Biochemist: The target is acylphosphatase from Sulfobacillus, with this sequence: MSIKRYRVTVVGRVQGVGFRQSAWEVAQRYHISGWVRNCSDPSQVQLEIEGEQEQVSSFIEWLQHGPTFARVDHVYHEEMPVQGSSQFEIRR

The starting binder is a nanobody: ELQLVESGGGLVQAGGSLTVSCAASGRAFPILEMGWSRQAPGKERELVAGIIGGGDLEYADTVKGRFTISRDNAKNTLYLQMNSLKPEDTAMYYCAAVTIDEDDDDELYWGQGTQVTVSG

Where does it sit?

Structural biologist: Every structure and binding outcome here is a computed prediction, not a measurement. The site includes the target's strand residue Arg13, the Gly16 to Gly18 loop, the helical stretch from Phe19 to Ser22, and loop residues Pro67, Thr68, Phe69 and Arg92. Numbering is sequential along each chain. Each design is made from and compared with the best so far, the reference.

Biochemist: What about aspartate in place of the binder's Leu32, with glutamate in place of Asp105?

Structural biologist: Leu32 in CDR1 rests against target Gly16, and Asp105 in CDR3 forms salt bridges with target Arg20 and Arg92. The design ranks far lower. It has no reliable pose, so neither mutation can be singled out.

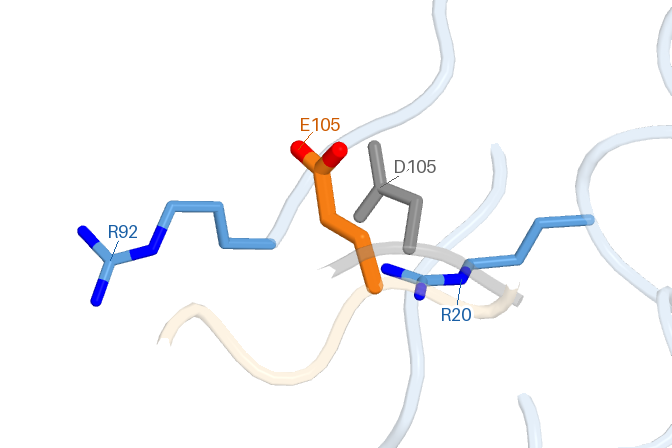
Glutamate in place of Asp105 near Arg20 and Arg92, with the old side chain gray, the new one orange and target residues blue. Dashes in these pictures mark polar contacts in a single prediction; a bond that most other predictions lack is treated as absent in the text.

Biochemist: And alanine in place of Gly35?

Structural biologist: This CDR1 glycine grazes target Phe69. With alanine, the nanobody is predicted to bind much more weakly. Its placement is uncertain, but there may be no room for even a methyl group.

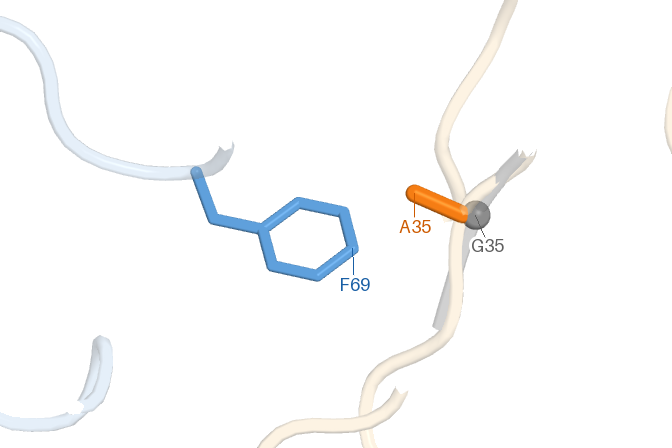
Alanine in place of Gly35, overlaid on the reference pose beside target Phe69.

Biochemist: Phenylalanine in place of Ala96, with serine in place of Asp106?

Structural biologist: Both are in CDR3. Ala96 touches target Phe69. Asp106 lies against the target's glycine loop, hydrogen bonds to the backbone of Val17 and Gly18, and pairs with Arg20. The mutations are expected to reduce affinity greatly. No clear pose emerges; crowding or lost polar contacts could be responsible.

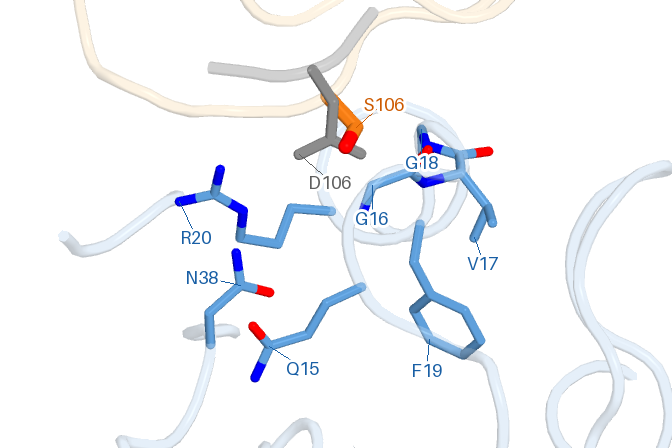
Serine in place of Asp106, overlaid on the reference pose near target Gln15 through Arg20.

Biochemist: Aspartate in place of Glu58, and tryptophan in place of Asp105?

Structural biologist: Glu58 in CDR2 only brushes target Arg13, while Asp105 pairs with the target's Arg20 and Arg92. This design ranks lower. Its contacts are unresolved, though losing a charge beside those arginines may hurt.

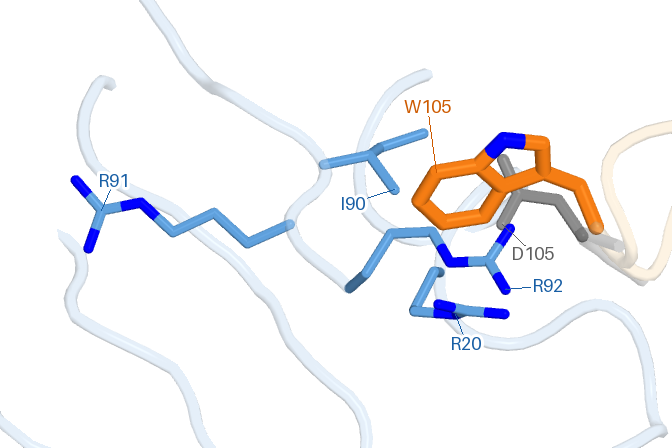
Tryptophan in place of Asp105, near target Arg20 and Arg92.

Biochemist: How about isoleucine in place of Val98 and leucine in place of Asp106?

Structural biologist: Val98 in CDR3 nestles against target Val17 and Phe69, and Asp106 holds the glycine loop. The model makes this design far less likely to bind. It cannot be placed reliably. Leucine lacks aspartate's hydrogen-bonding group, but the larger isoleucine could also contribute.

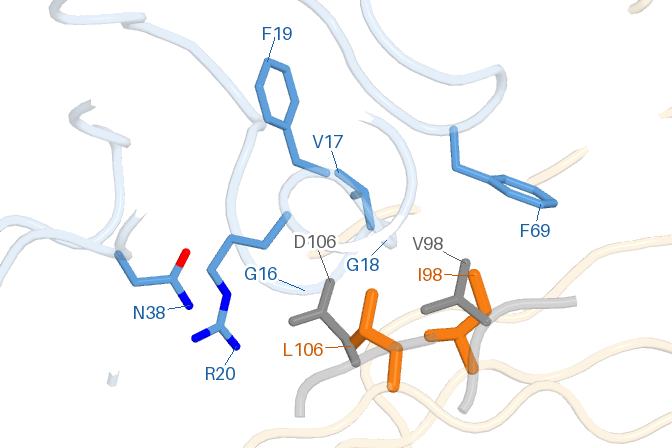
Leucine in place of Asp106 and isoleucine in place of Val98, near target Val17, Arg20 and Phe69.

Biochemist: Alanine in place of Gly50, plus isoleucine in place of Leu108?

Structural biologist: Gly50 in CDR2 skims target Phe69. Leu108 in CDR3 leans on that ring, and its backbone hydrogen bonds to target Gln21. The pair is predicted to bind worse. Without a dependable pose, I can only suspect a poorer fit around the ring.

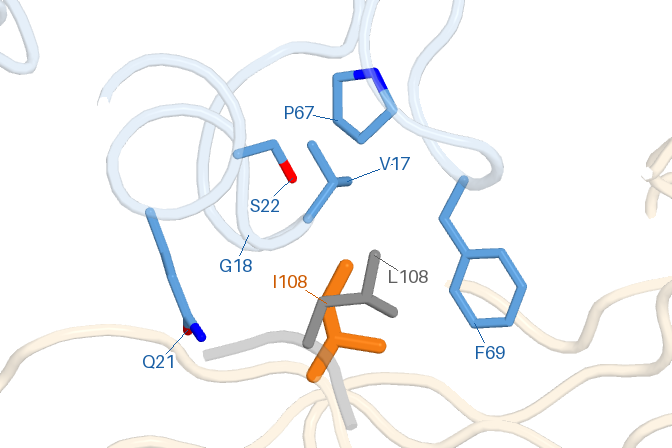
Isoleucine in place of Leu108, near target Gln21 and Phe69.

Biochemist: Glutamate in place of Ala96, and aspartate in place of Leu108?

Structural biologist: Both original side chains contact target Phe69. These mutations are expected to reduce affinity. The arrangement is uncertain, but carboxylates probably make poor partners for a nonpolar ring.

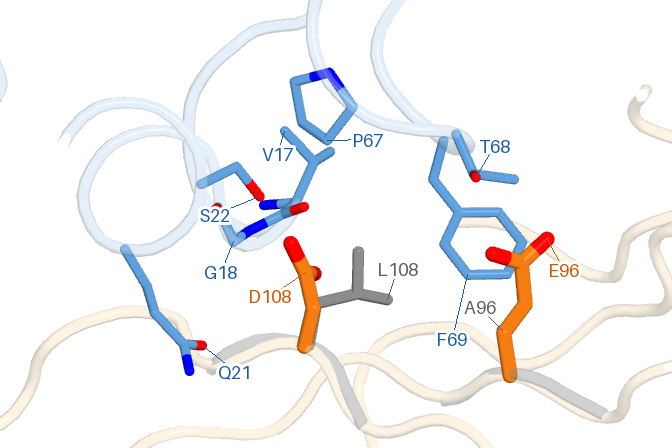
Aspartate in place of Leu108 and glutamate in place of Ala96, overlaid on the reference pose near target Gln21 and Phe69.

Biochemist: What of tryptophan in place of Ala97, with glycine in place of Asp106?

Structural biologist: Ala97 in CDR3 has marginal contact with target Phe69, while Asp106 engages the target's glycine loop and Arg20. The design ranks lower, with no settled pose. Either the added bulk or the missing carboxylate might explain it.

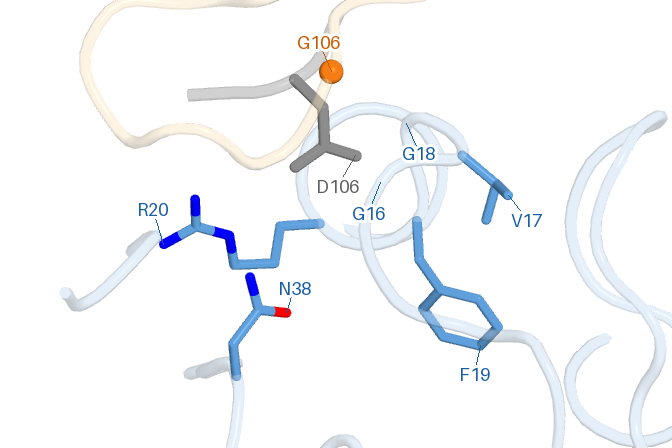
Glycine in place of Asp106, near target Gly16 through Arg20.

Biochemist: Tryptophan in place of Met34, and methionine in place of Gly35?

Structural biologist: Both CDR1 residues just reach target Phe69. Predicted binding is much worse. No trustworthy pose results; larger residues here may disturb the nanobody's own packing.

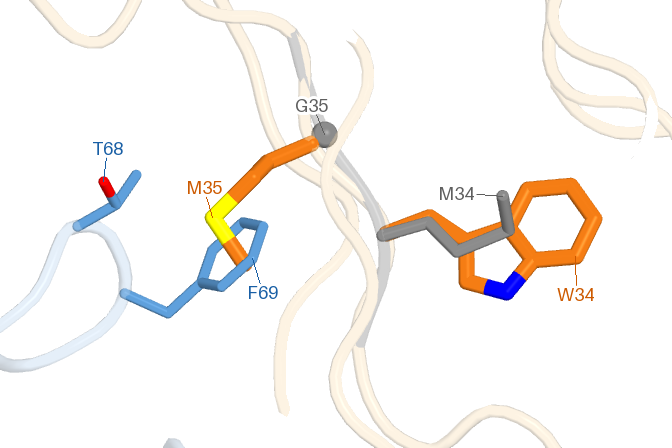
Methionine in place of Gly35 and tryptophan in place of Met34, overlaid on the reference pose near target Thr68 and Phe69.

Biochemist: And leucine in place of Val98, alone?

Structural biologist: Valine fits against target Val17 and Phe69. Leucine is expected to reduce affinity sharply. Its contacts are unclear, but since both residues are hydrophobic, size and shape probably matter.

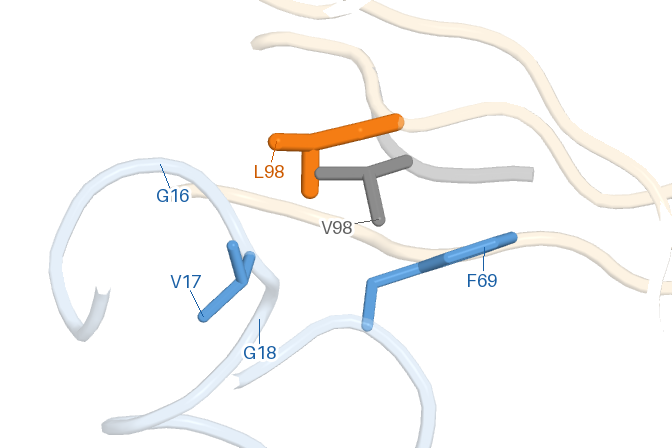
Leucine in place of Val98, near target Val17 and Phe69.

Biochemist: Phenylalanine in place of Asp106, with serine in place of Glu107?

Structural biologist: Asp106 bonds to the glycine loop, and its neighbor Glu107 lies against target Gln21. This design ranks far lower. Its position is unresolved, though losing the aspartate's bonds plausibly contributes.

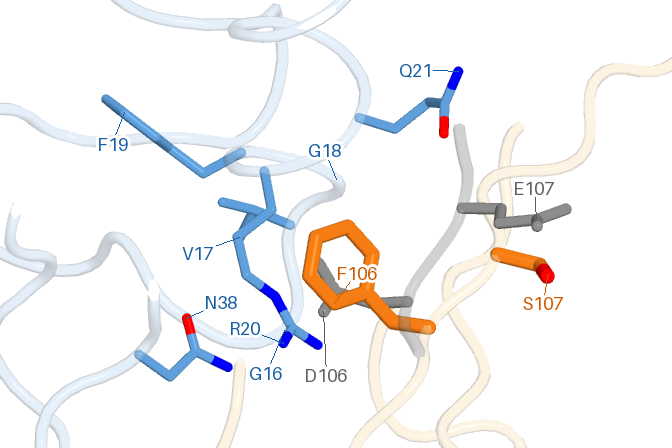
Phenylalanine in place of Asp106 and serine in place of Glu107, near target Gly16 through Gln21.

Biochemist: What about proline in place of Glu33?

Structural biologist: Glu33 in CDR1 forms a salt bridge with target Arg13 and touches Phe69. The design is predicted to bind better and becomes the reference. Proline keeps the Phe69 contact, and binder Glu58 takes over pairing with Arg13. Binder Asp104 gains a backbone hydrogen bond with target Arg20, and Asp106 gains one to the backbone of target Gly16. Meanwhile, binder Leu32 leaves Gly16, and binder Asp103 loses its salt bridge to target Arg92. Proline may stiffen CDR1 and favor this adjusted seating.

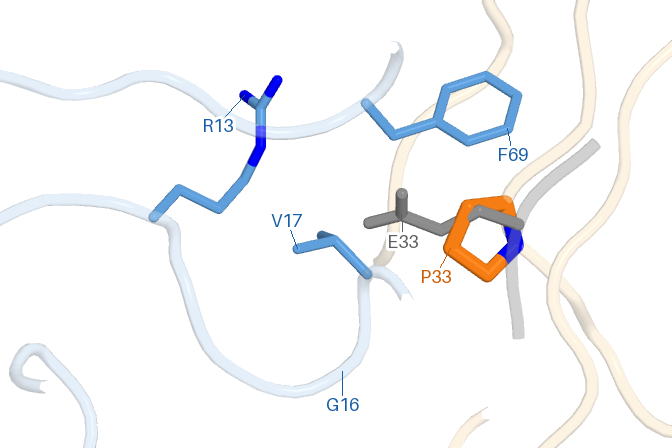
Proline in place of Glu33, near target Arg13 and Phe69.

Biochemist: Tryptophan in place of Val98?

Structural biologist: That is the valine against target Val17 and Phe69. By the model, this design is much less likely to bind. It lacks a credible pose, and as with leucine, I suspect too little space.

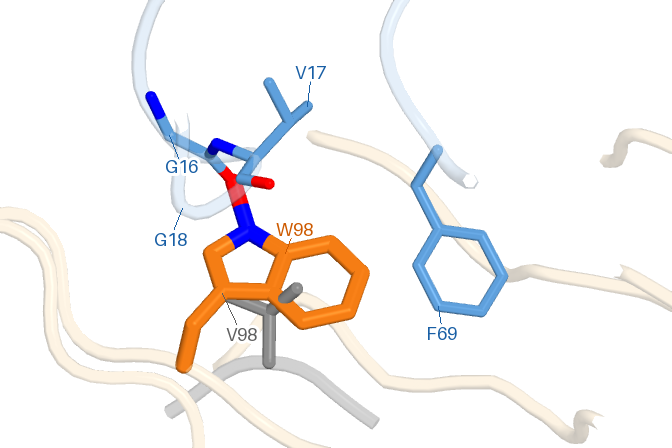
Tryptophan in place of Val98, near target Val17 and Phe69.

Biochemist: And tryptophan in place of Ile52?

Structural biologist: Ile52 in CDR2 lies against target Arg13. Predicted binding is far weaker. The new contacts are uncertain; although tryptophan can stack on arginine, it may not fit here.

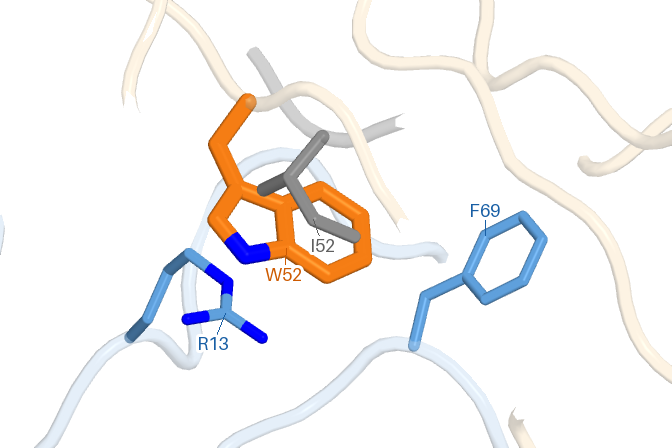
Tryptophan in place of Ile52, near target Arg13 and Phe69.

Biochemist: Phenylalanine in place of Asp106, by itself?

Structural biologist: In the reference, Asp106 bonds to the target backbone from Gly16 to Gly18 and pairs with Arg20. The design ranks lower. Phenylalanine retains only packing against Gly16, and binder Asp104 loses its bond to Arg20. This suggests that a ring cannot substitute for a carboxylate, which suits both backbone amides and arginine.

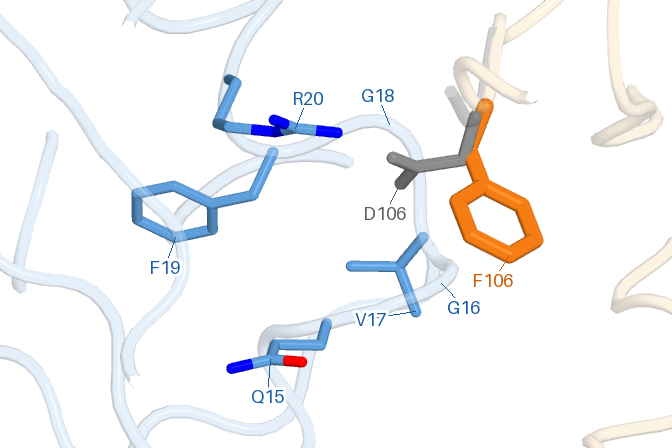
Phenylalanine in place of Asp106, near target Gln15 through Arg20.

Biochemist: Valine in place of Gly35?

Structural biologist: The glycine makes only slight contact with target Phe69. Valine is expected to reduce affinity greatly. No firm pose emerges, but together with alanine, it suggests that a side chain is unwelcome here.

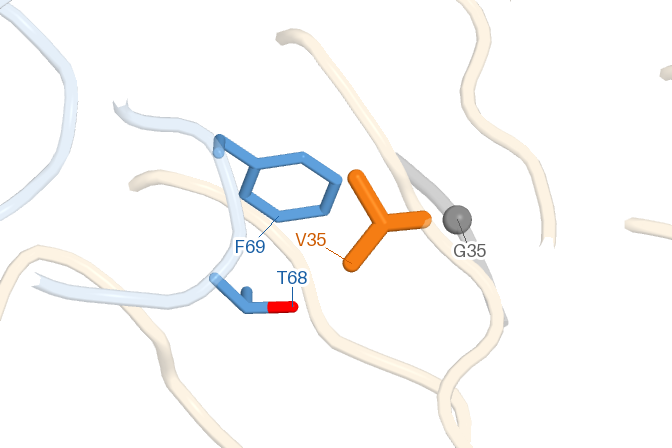
Valine in place of Gly35, overlaid on the reference pose near target Thr68 and Phe69.

Biochemist: Proline in place of Asp105?

Structural biologist: Asp105 still pairs with target Arg20 and Arg92. This design is predicted to bind much worse. Its placement is unclear. Proline removes the charge and restricts the backbone, and either could upset CDR3.

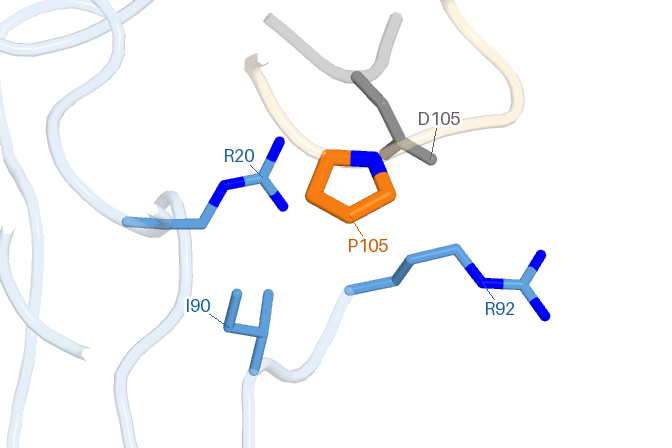
Proline in place of Asp105, near target Arg20 and Arg92.

Biochemist: Tryptophan in place of Asp103, with threonine in place of Glu107?

Structural biologist: In the reference's CDR3, Asp103 has no lasting target contact, and Glu107 only brushes target Gln21. The design is predicted to bind much more tightly and becomes the reference. Tryptophan just reaches target Arg92, and threonine stays at the fringe of Gln21. These contacts do not explain the gain, and neither mutation can take sole credit.

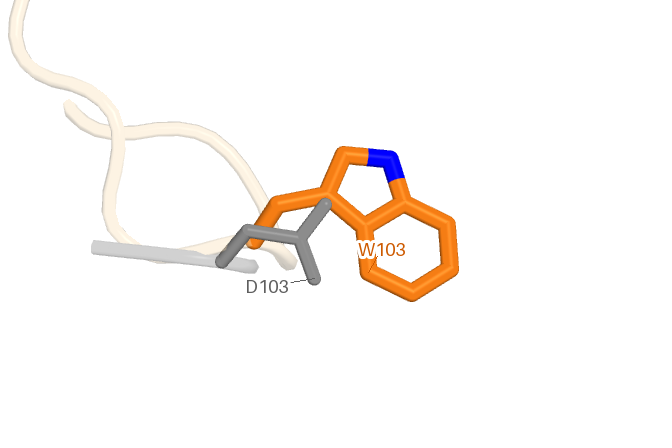
Tryptophan in place of Asp103, with no target residue close enough to show.

Biochemist: Which design ranks highest overall?

Structural biologist: The one carrying proline in place of Glu33, tryptophan in place of Asp103 and threonine in place of Glu107: ELQLVESGGGLVQAGGSLTVSCAASGRAFPILPMGWSRQAPGKERELVAGIIGGGDLEYADTVKGRFTISRDNAKNTLYLQMNSLKPEDTAMYYCAAVTIDEWDDDTLYWGQGTQVTVSG

It ranks far higher than the start, with moderate confidence in its predicted interface.

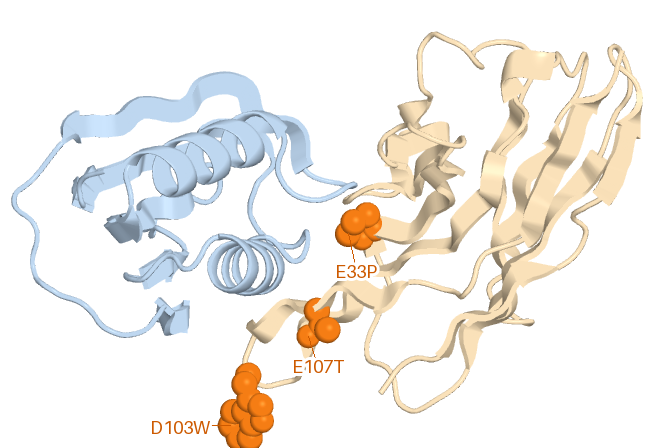
The final complex, with the target pale blue, the binder pale orange and side chains that differ from the start as orange spheres.

Biochemist: So what does this target want from a binder?

Structural biologist: The predictions favor compact, nonpolar side chains around target Phe69, supplied by binder Pro33, Leu47, Ala96, Val98 and Leu108, while framework Ser37 and Trp110 meet target Thr68. They favor aspartate at binder position 106, facing the target's glycine loop and Arg20. Acidic partners also suit the other arginines: binder Asp105 for Arg92, and Glu58, alongside Ile52, for Arg13. Binder Trp103 and Thr107 are favored together, for unclear reasons. In the binder, the predictions argue against adding a side chain at Gly35, enlarging Val98 or Ile52, putting proline at 105, giving up Asp106, or placing acids at both 96 and 108.